Side-chain changes in a minibinder against a NUDIX domain-containing protein

The target is a NUDIX domain-containing protein from Bacillota.

Target sequence: MVKVNFYRLDEIEDNKLLFAVIVSRFNGKWVLSKHKERITWEIPGGHREDGEDIDKAATRELYEETGAITFKIDPVCIYSVTKEDVDTSRHPVDTYGKLYFAEIEELGELPNLEIGEINYFDEMPDELTYQEIQPKLLDKVNSYLSDK

Starting binder sequence: NFILEYALEEYEKIKKETGGNKRKMLKKMFRVFADIKVDVVQPASGELGSKYTKDFNEAYKEVMAKILNL

Here is the predicted structure of the unmutated complex.
């Protein structure tokens, strides 16, 4: 079992932000990607590269995983995933993700890289790669959008 | 369009570095476009922001077309 923990954007040291996850929307629908080697859908995202700014990593991953051409992208929060049976006072969290929302205005062709296809959903599908994590990230983004 | 000029310079450099390998070029060029978008386009507002967005989209589409035609 896992717990998803949320933090303010300024709460966690930048060097601990190891990956970006971008809840993306196009024409009112959520955009999800399917890796060529998987049968399940995922929120676009990936690991920052050596020396890469985390916000630039989010933009790069969005290009790579959706083929987006134009979009507006906002940071939402920082998050971590921990096992519920792990004592974090003895095993401190040292790996965090930065969560974004992107409104995609124009999509191009999907690059022939790791992603085999994208699709559009009114609601999160049942076939998610990380069922315990990704719906909670979407809920956080929905709350962000309601407060906007 | 200075964004296009810069992107084309980086394209030629990356093409030389990668030997024209499309996959490697795409990965490197997406870092270039992410740099421009975050450092140049996103901070601009008003008429300048609209101009940079238009110039960026033109540059992105032109360079991507060049890569895909290799």
């Amino acid at each position: 079992m896992v717990k998803v923990n949320f933090y303010r954007l300024d709460e966690i040291e930048d060097n601990k932000l190891l990956f970006a996850v971008i809840v993306s929307r196009f024409n009112g629908k959520w955009v999800l990607s399917k890796h060529k080697e998987r049968i399940t859908w995922e929120i676009p995202g990936g690991h920052r590269e050596d020396g890469e700014d985390i916000d630039k990593a989010a933009t790069r991953e969005l290009y790579e995983e959706t083929g987006a051409i134009t979009f507006k992208i906002d940071p939402v929060c920082i998050y971590s995933v921990t096992k519920e049976d792990v004592d974090t006072s003895r095993h401190p969290v040292d790996t965090y993700g930065k969560l974004y929302f992107a409104e995609i205005e124009e999509l191009g062709e999907l690059p022939n890289l790791e992603i085999g296809e994208i699709n559009y959903f009114d609601e999160m599908p049942d076939e998610l790669t990380y069922q315990e994590i990704q719906p909670k990230l979407l809920d956080k983004v929905n709350s962000y959008l309601s407060d906007k | 369009n200075f964004i296009l000029e810069y992107a084309l310079e980086e394209y030629e450099k990356i093409k030389k570095e990668t030997g024209g390998n499309k996959r490697k070029m795409l990965k490197k060029m997406f870092r270039v476009f992410a740099d421009i978008k975050v450092d140049v386009v996103q901070p601009a507002s008003g008429e300048l922001g609209s101009k940079y967005t238009k110039d960026f989209n033109e540059a992105y589409k032109e360079v991507m077309a060049k890569i895909l035609n290799l």

However plausible they look, the structures and binding effects described here are computed predictions, not measurements.

Round 1. We begin with Leu68→Lys, in the binder's third helix, and the modelled interaction gets stronger. Leucine only grazes the target's Glu109, whereas lysine forms a salt bridge with it. Binder Lys27 also gains a bridge to target Glu64, so better charge pairing is a plausible explanation. This variant becomes the working design.

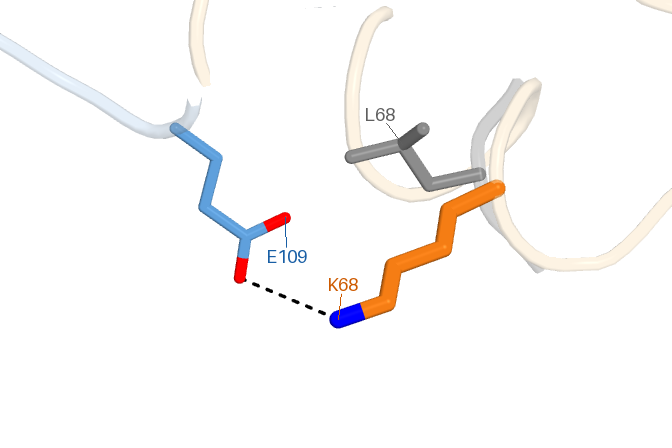
Leu68→Lys beside target Glu109, with the old side chain in gray, the new one in orange and target residues in blue. Dashes in these pictures mark polar contacts in a single prediction; a bond that most other predictions lack is treated as absent in the text.

Round 2. Asp35→Tyr, in the binder's second helix, is predicted to be deleterious. Aspartate rests against the target's Lys56 and pairs with its charge, while the neutral tyrosine hardly reaches it. The lost salt bridge is the likely cost, although a hydrogen bond from binder Asn57 to target Thr70 also disappears. We keep Asp35.

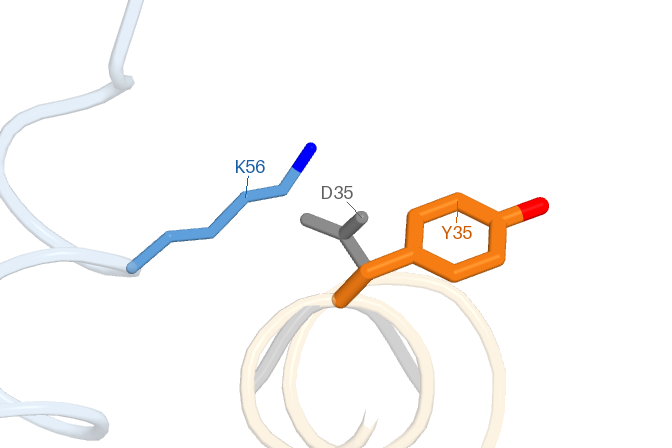
Asp35→Tyr beside target Lys56.

Round 3. With Ala34→Leu + Phe56→Tyr, computed binding goes down sharply. In the working design, Ala34 nestles against target Lys56, Thr59 and Arg60, and Phe56 meets target Tyr63. The variant cannot be placed reliably on the target. Leucine may be too large for the alanine's space, but the added hydroxyl at position 56 could also matter. Neither change stays.

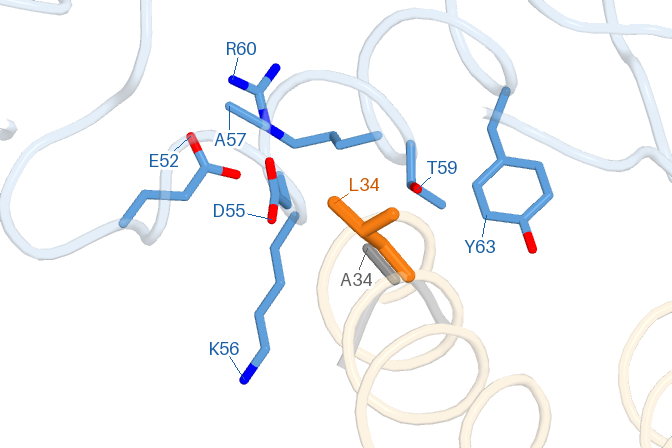
Ala34→Leu laid onto the earlier design's pose, near target Lys56, Thr59 and Arg60.

Round 4. Val38→Glu + Asp39→Lys makes the modelled interaction much weaker. Both original residues face the target's Lys56, the valine packing against it and the aspartate forming a salt bridge. No dependable complex emerges for the variant. A positive charge beside that lysine could repel it, and glutamate removes a nonpolar contact, but we cannot separate the effects. Both changes are dropped.

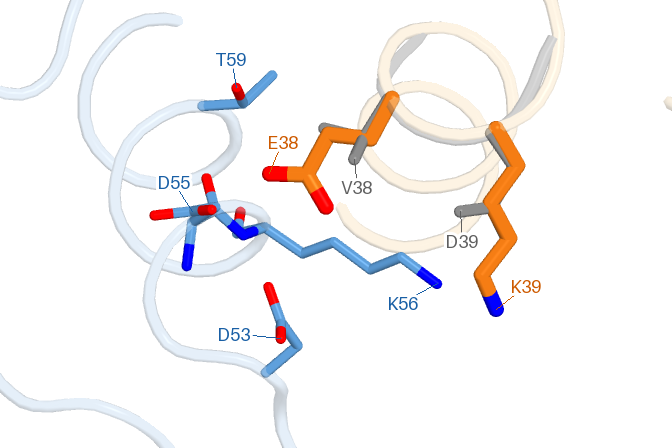
Val38→Glu + Asp39→Lys laid onto the earlier design's pose, near target Asp53, Asp55, Lys56 and Thr59.

Round 5. Next is Phe30→Asn + Phe33→Ala, which is predicted to be strongly deleterious. Both binder rings lie against target Tyr63, and Phe30 also reaches target Glu64 and Pro111. Without them, the binder's placement is uncertain. Removing so much nonpolar surface probably undermines this patch, though the pair does not tell us which ring matters more. The working design stands.

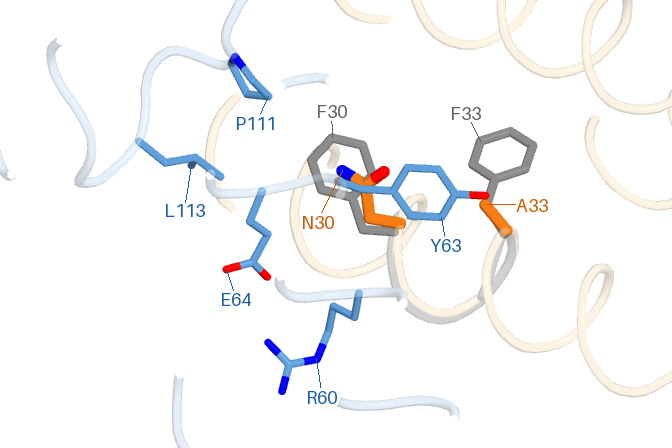
Phe30→Asn + Phe33→Ala superimposed on the earlier design's pose, near target Tyr63, Glu64 and Pro111.

Round 6. Phe33→Ala + Lys68→Gly is predicted to be roughly neutral. Alanine still touches target Tyr63, while glycine gives up the bridge to target Glu109, and binder Lys61 loses its packing against target Ile69. Unless the changes offset each other, neither the ring at 33 nor the bridge at 68 is essential. That points to position 30 as the likelier problem in round 5. We retain Phe33 and Lys68.

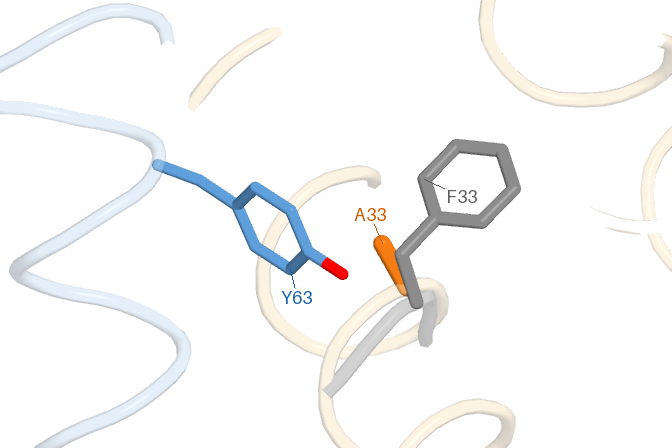
Phe33→Ala beside target Tyr63.

Round 7. With Val38→Tyr + Tyr60→Phe, computed binding goes up. Where valine meets only target Lys56, tyrosine spreads across Asp55, Lys56 and Thr59 and hydrogen-bonds to the Asp55 backbone. Binder Phe60 keeps the packing against target Tyr63 and Ile69 without a hydroxyl. Elsewhere, binder Asn57 gains a hydrogen bond to target Glu106, while binder positions 34, 35 and 56 lose some packing. Broader coverage at 38 may help, but either change could supply the gain. Both join Lys68 in the working design.

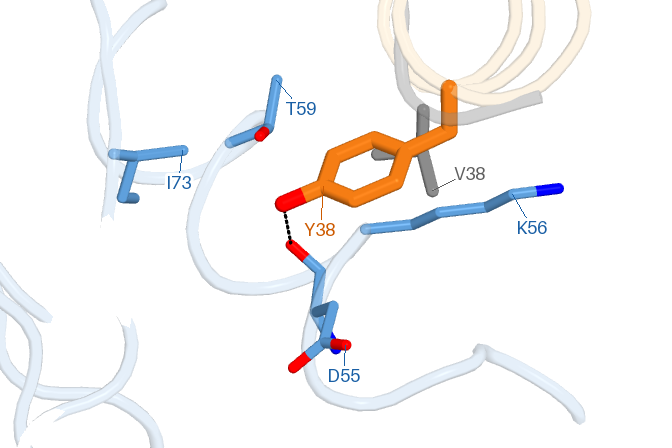
Val38→Tyr among target Asp55, Lys56, Thr59 and Ile73.

Round 8. The modelled interaction gets weaker with Phe56→Val. The ring only brushes target Tyr63, Ile69 and Thr70, and valine makes no lasting contact. Other contacts rearrange: binder Asn57 switches from target Glu106 to Thr70, for example, and binder Lys27 loses its bridge to target Glu64. Perhaps the large side chain helps position its neighbours despite its light contact. Phe56 stays.

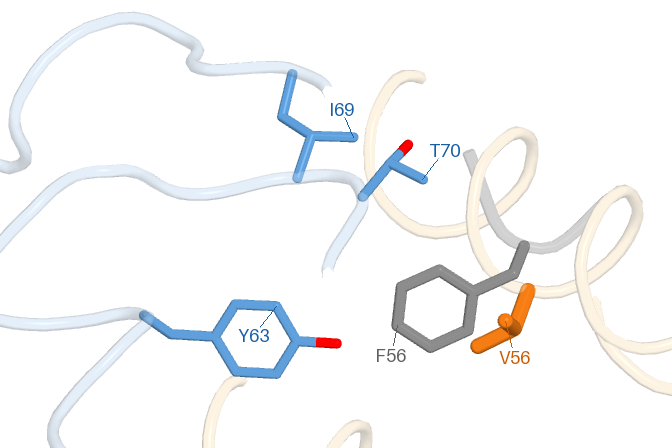
Phe56→Val near target Tyr63, Ile69 and Thr70.

Round 9. Phe30→Ile sends computed binding down steeply. Phenylalanine spans target Tyr63, Glu64 and Pro111, and the isoleucine variant has no trustworthy docked arrangement. Since isoleucine is also hydrophobic, this site seems to need the reach or flat face of the ring, which a shorter, branched chain cannot offer. We keep Phe30.

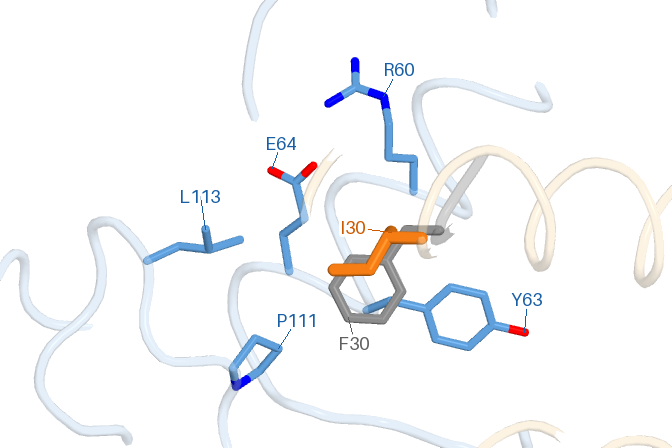
Phe30→Ile among target Arg60, Tyr63, Glu64, Pro111 and Leu113.

Round 10. Lys37→Arg + Phe60→Ser is predicted to be highly deleterious. Binder Lys37 lies against target Phe71 and hydrogen-bonds to its backbone, while binder Phe60 covers target Tyr63 and Ile69. The variant's contacts are too uncertain to read. A small, polar serine would plausibly leave that nonpolar patch uncovered, though arginine's bulkier tip may contribute. Neither is carried forward.

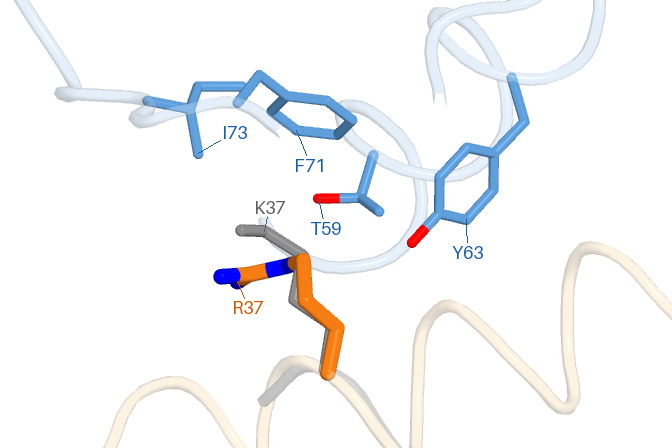
Lys37→Arg laid onto the earlier design's pose, near target Thr59, Tyr63, Phe71 and Ile73.

Round 11. Arg23→Lys + Asp39→Glu leaves computed binding about level. Both changes preserve charge, and Glu39 still pairs with target Lys56. Lys23 stays against target Leu113 but loses the bridge to Glu114, which binder Lys27 takes up in place of its own bridge to target Glu64. This exchange may cushion the loss. The working design is unchanged.

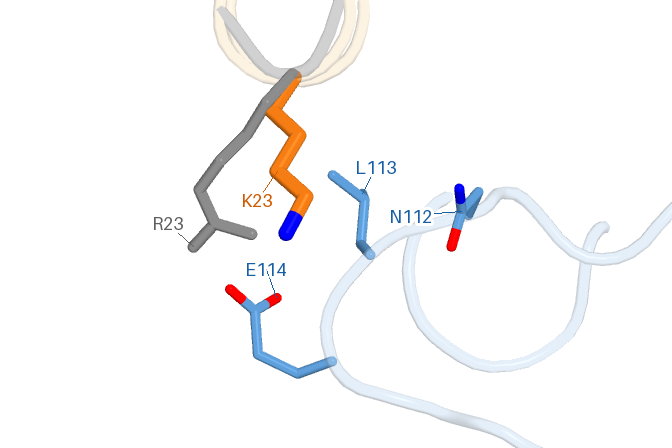
Arg23→Lys beside target Asn112, Leu113 and Glu114.

Round 12. With Tyr38→Leu + Lys68→Phe, the modelled interaction gets far weaker. Leucine cannot make tyrosine's hydrogen bond to target Asp55, and phenylalanine puts a bulky nonpolar ring where lysine pairs with target Glu109. With no reliable structure of the complex, this round alone cannot apportion the damage. We set both aside.

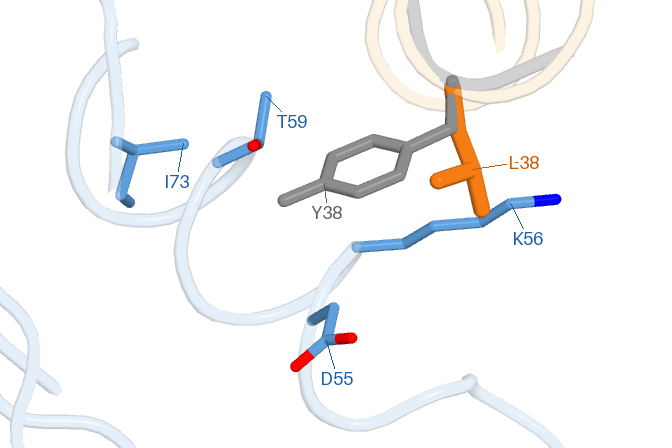
Tyr38→Leu superimposed on the earlier design's pose, near target Asp55, Lys56 and Thr59.

Round 13. For Lys37→Tyr + Lys68→Asn, computed binding goes down a long way. Tyr37 keeps the backbone hydrogen bond to target Phe71 and extends its packing to Thr59 and Thr70. Asn68 scarcely contacts target Glu109, and binder Tyr38 loses its hydrogen bond. These contacts do not explain so large a drop, although removing two positive charges near an acidic surface may play a part. Both lysines stay.

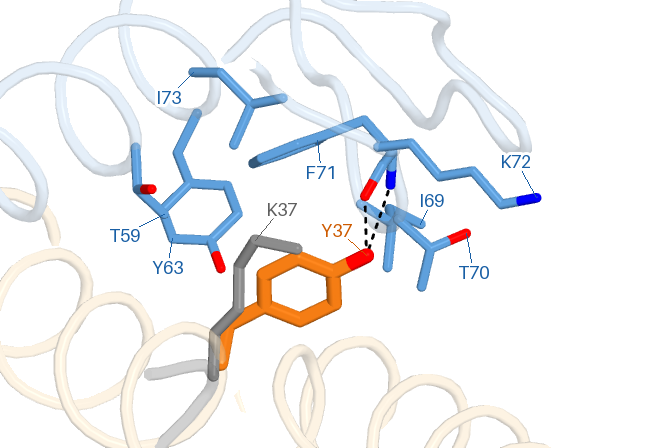
Lys37→Tyr near target Thr59, Thr70 and Phe71.

Round 14. Tyr38→Leu on its own is predicted to be about neutral. Leucine loses the hydrogen bond but still covers target Asp55, Lys56 and Thr59, and binder Ala34, Asp35 and Gln42 pick up packing. Coverage therefore seems to matter more here than the hydroxyl. The result also implicates Phe68 in round 12, alone or in combination with leucine. The working design keeps Tyr38.

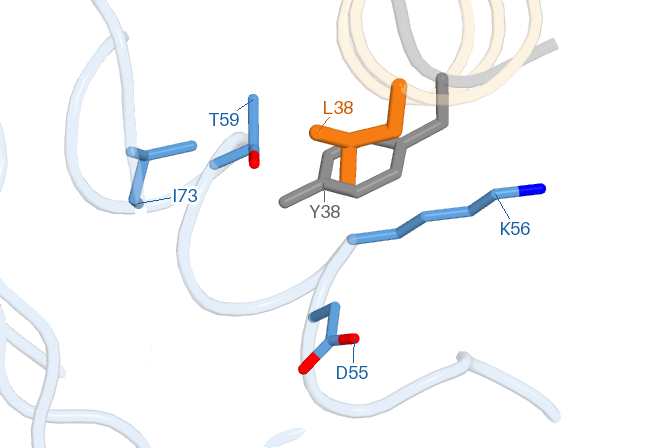
Tyr38→Leu among target Asp55, Lys56, Thr59 and Ile73.

Round 15. Arg31→Asp greatly weakens the modelled interaction. Arginine forms salt bridges with Glu49 and Glu52 in a target loop and leans on target Arg60. The aspartate variant finds no convincing position, probably because a short, negative side chain replaces attraction to that acidic loop with repulsion. Arg31 remains.

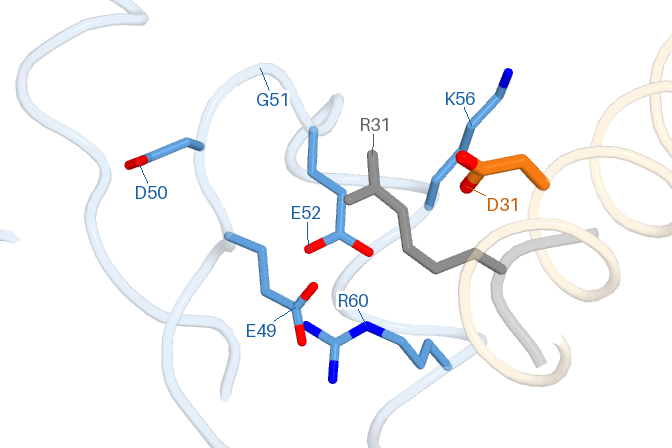
Arg31→Asp near target Glu49, Asp50, Glu52 and Arg60.

Round 16. Asp35→Glu is predicted to be deleterious. Glutamate touches target Lys56 but no longer forms the salt bridge. Among other shifts, binder Arg31 loses its bridge to target Glu52 and gains a hydrogen bond to the Asp50 backbone. The charge is the same, so the extra methylene presumably spoils the geometry. We keep Asp35.

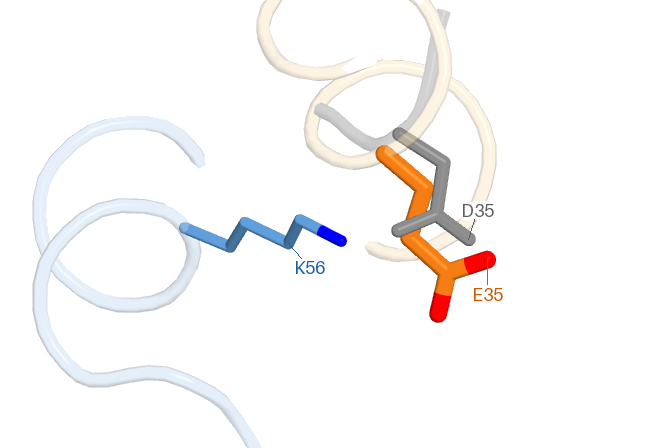
Asp35→Glu beside target Lys56.

The best design overall is the one from round 7, carrying Val38→Tyr + Tyr60→Phe + Leu68→Lys. Its computed binding is far better than that of the start, and its interface is modelled with confidence.

Final binder sequence: NFILEYALEEYEKIKKETGGNKRKMLKKMFRVFADIKYDVVQPASGELGSKYTKDFNEAFKEVMAKIKNL

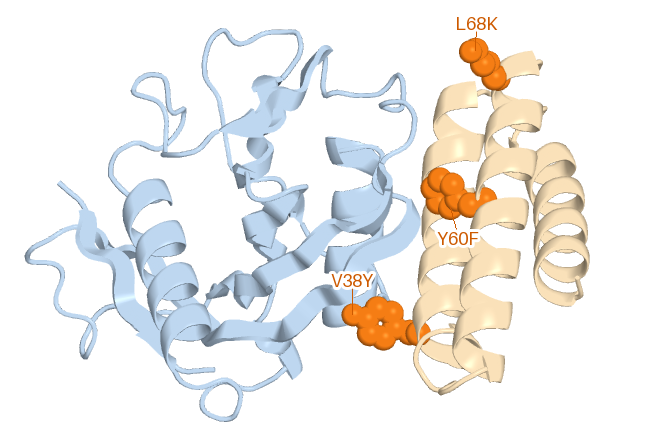
The whole final complex, with the target in pale blue, the binder in pale orange and the changed side chains Tyr38, Phe60 and Lys68 as orange spheres.

So what does this target want? The predictions favor a binder whose second helix carries most of the interface. They call for an aromatic Phe30 against target Tyr63 and Pro111, a positive Arg31 facing target Glu49 and Glu52, and a short, acidic Asp35 paired with target Lys56. Binder position 38 accepts tyrosine or leucine across target Asp55, Lys56 and Thr59. On the third helix, the predictions favor a large Phe56 in support and lysine over leucine at 68, near target Glu109, although that bridge appears dispensable in one combination.

Paired changes suggest, less firmly, keeping binder position 34 small, 37 a lysine, 39 acidic and 60 aromatic, while 23 and 33 look more forgiving. The predictions argue against losing the ring at 30 or 56, reversing the charge at 31, enlarging the side chain at 35 even with its charge preserved and, probably, placing a bulky nonpolar ring at 68.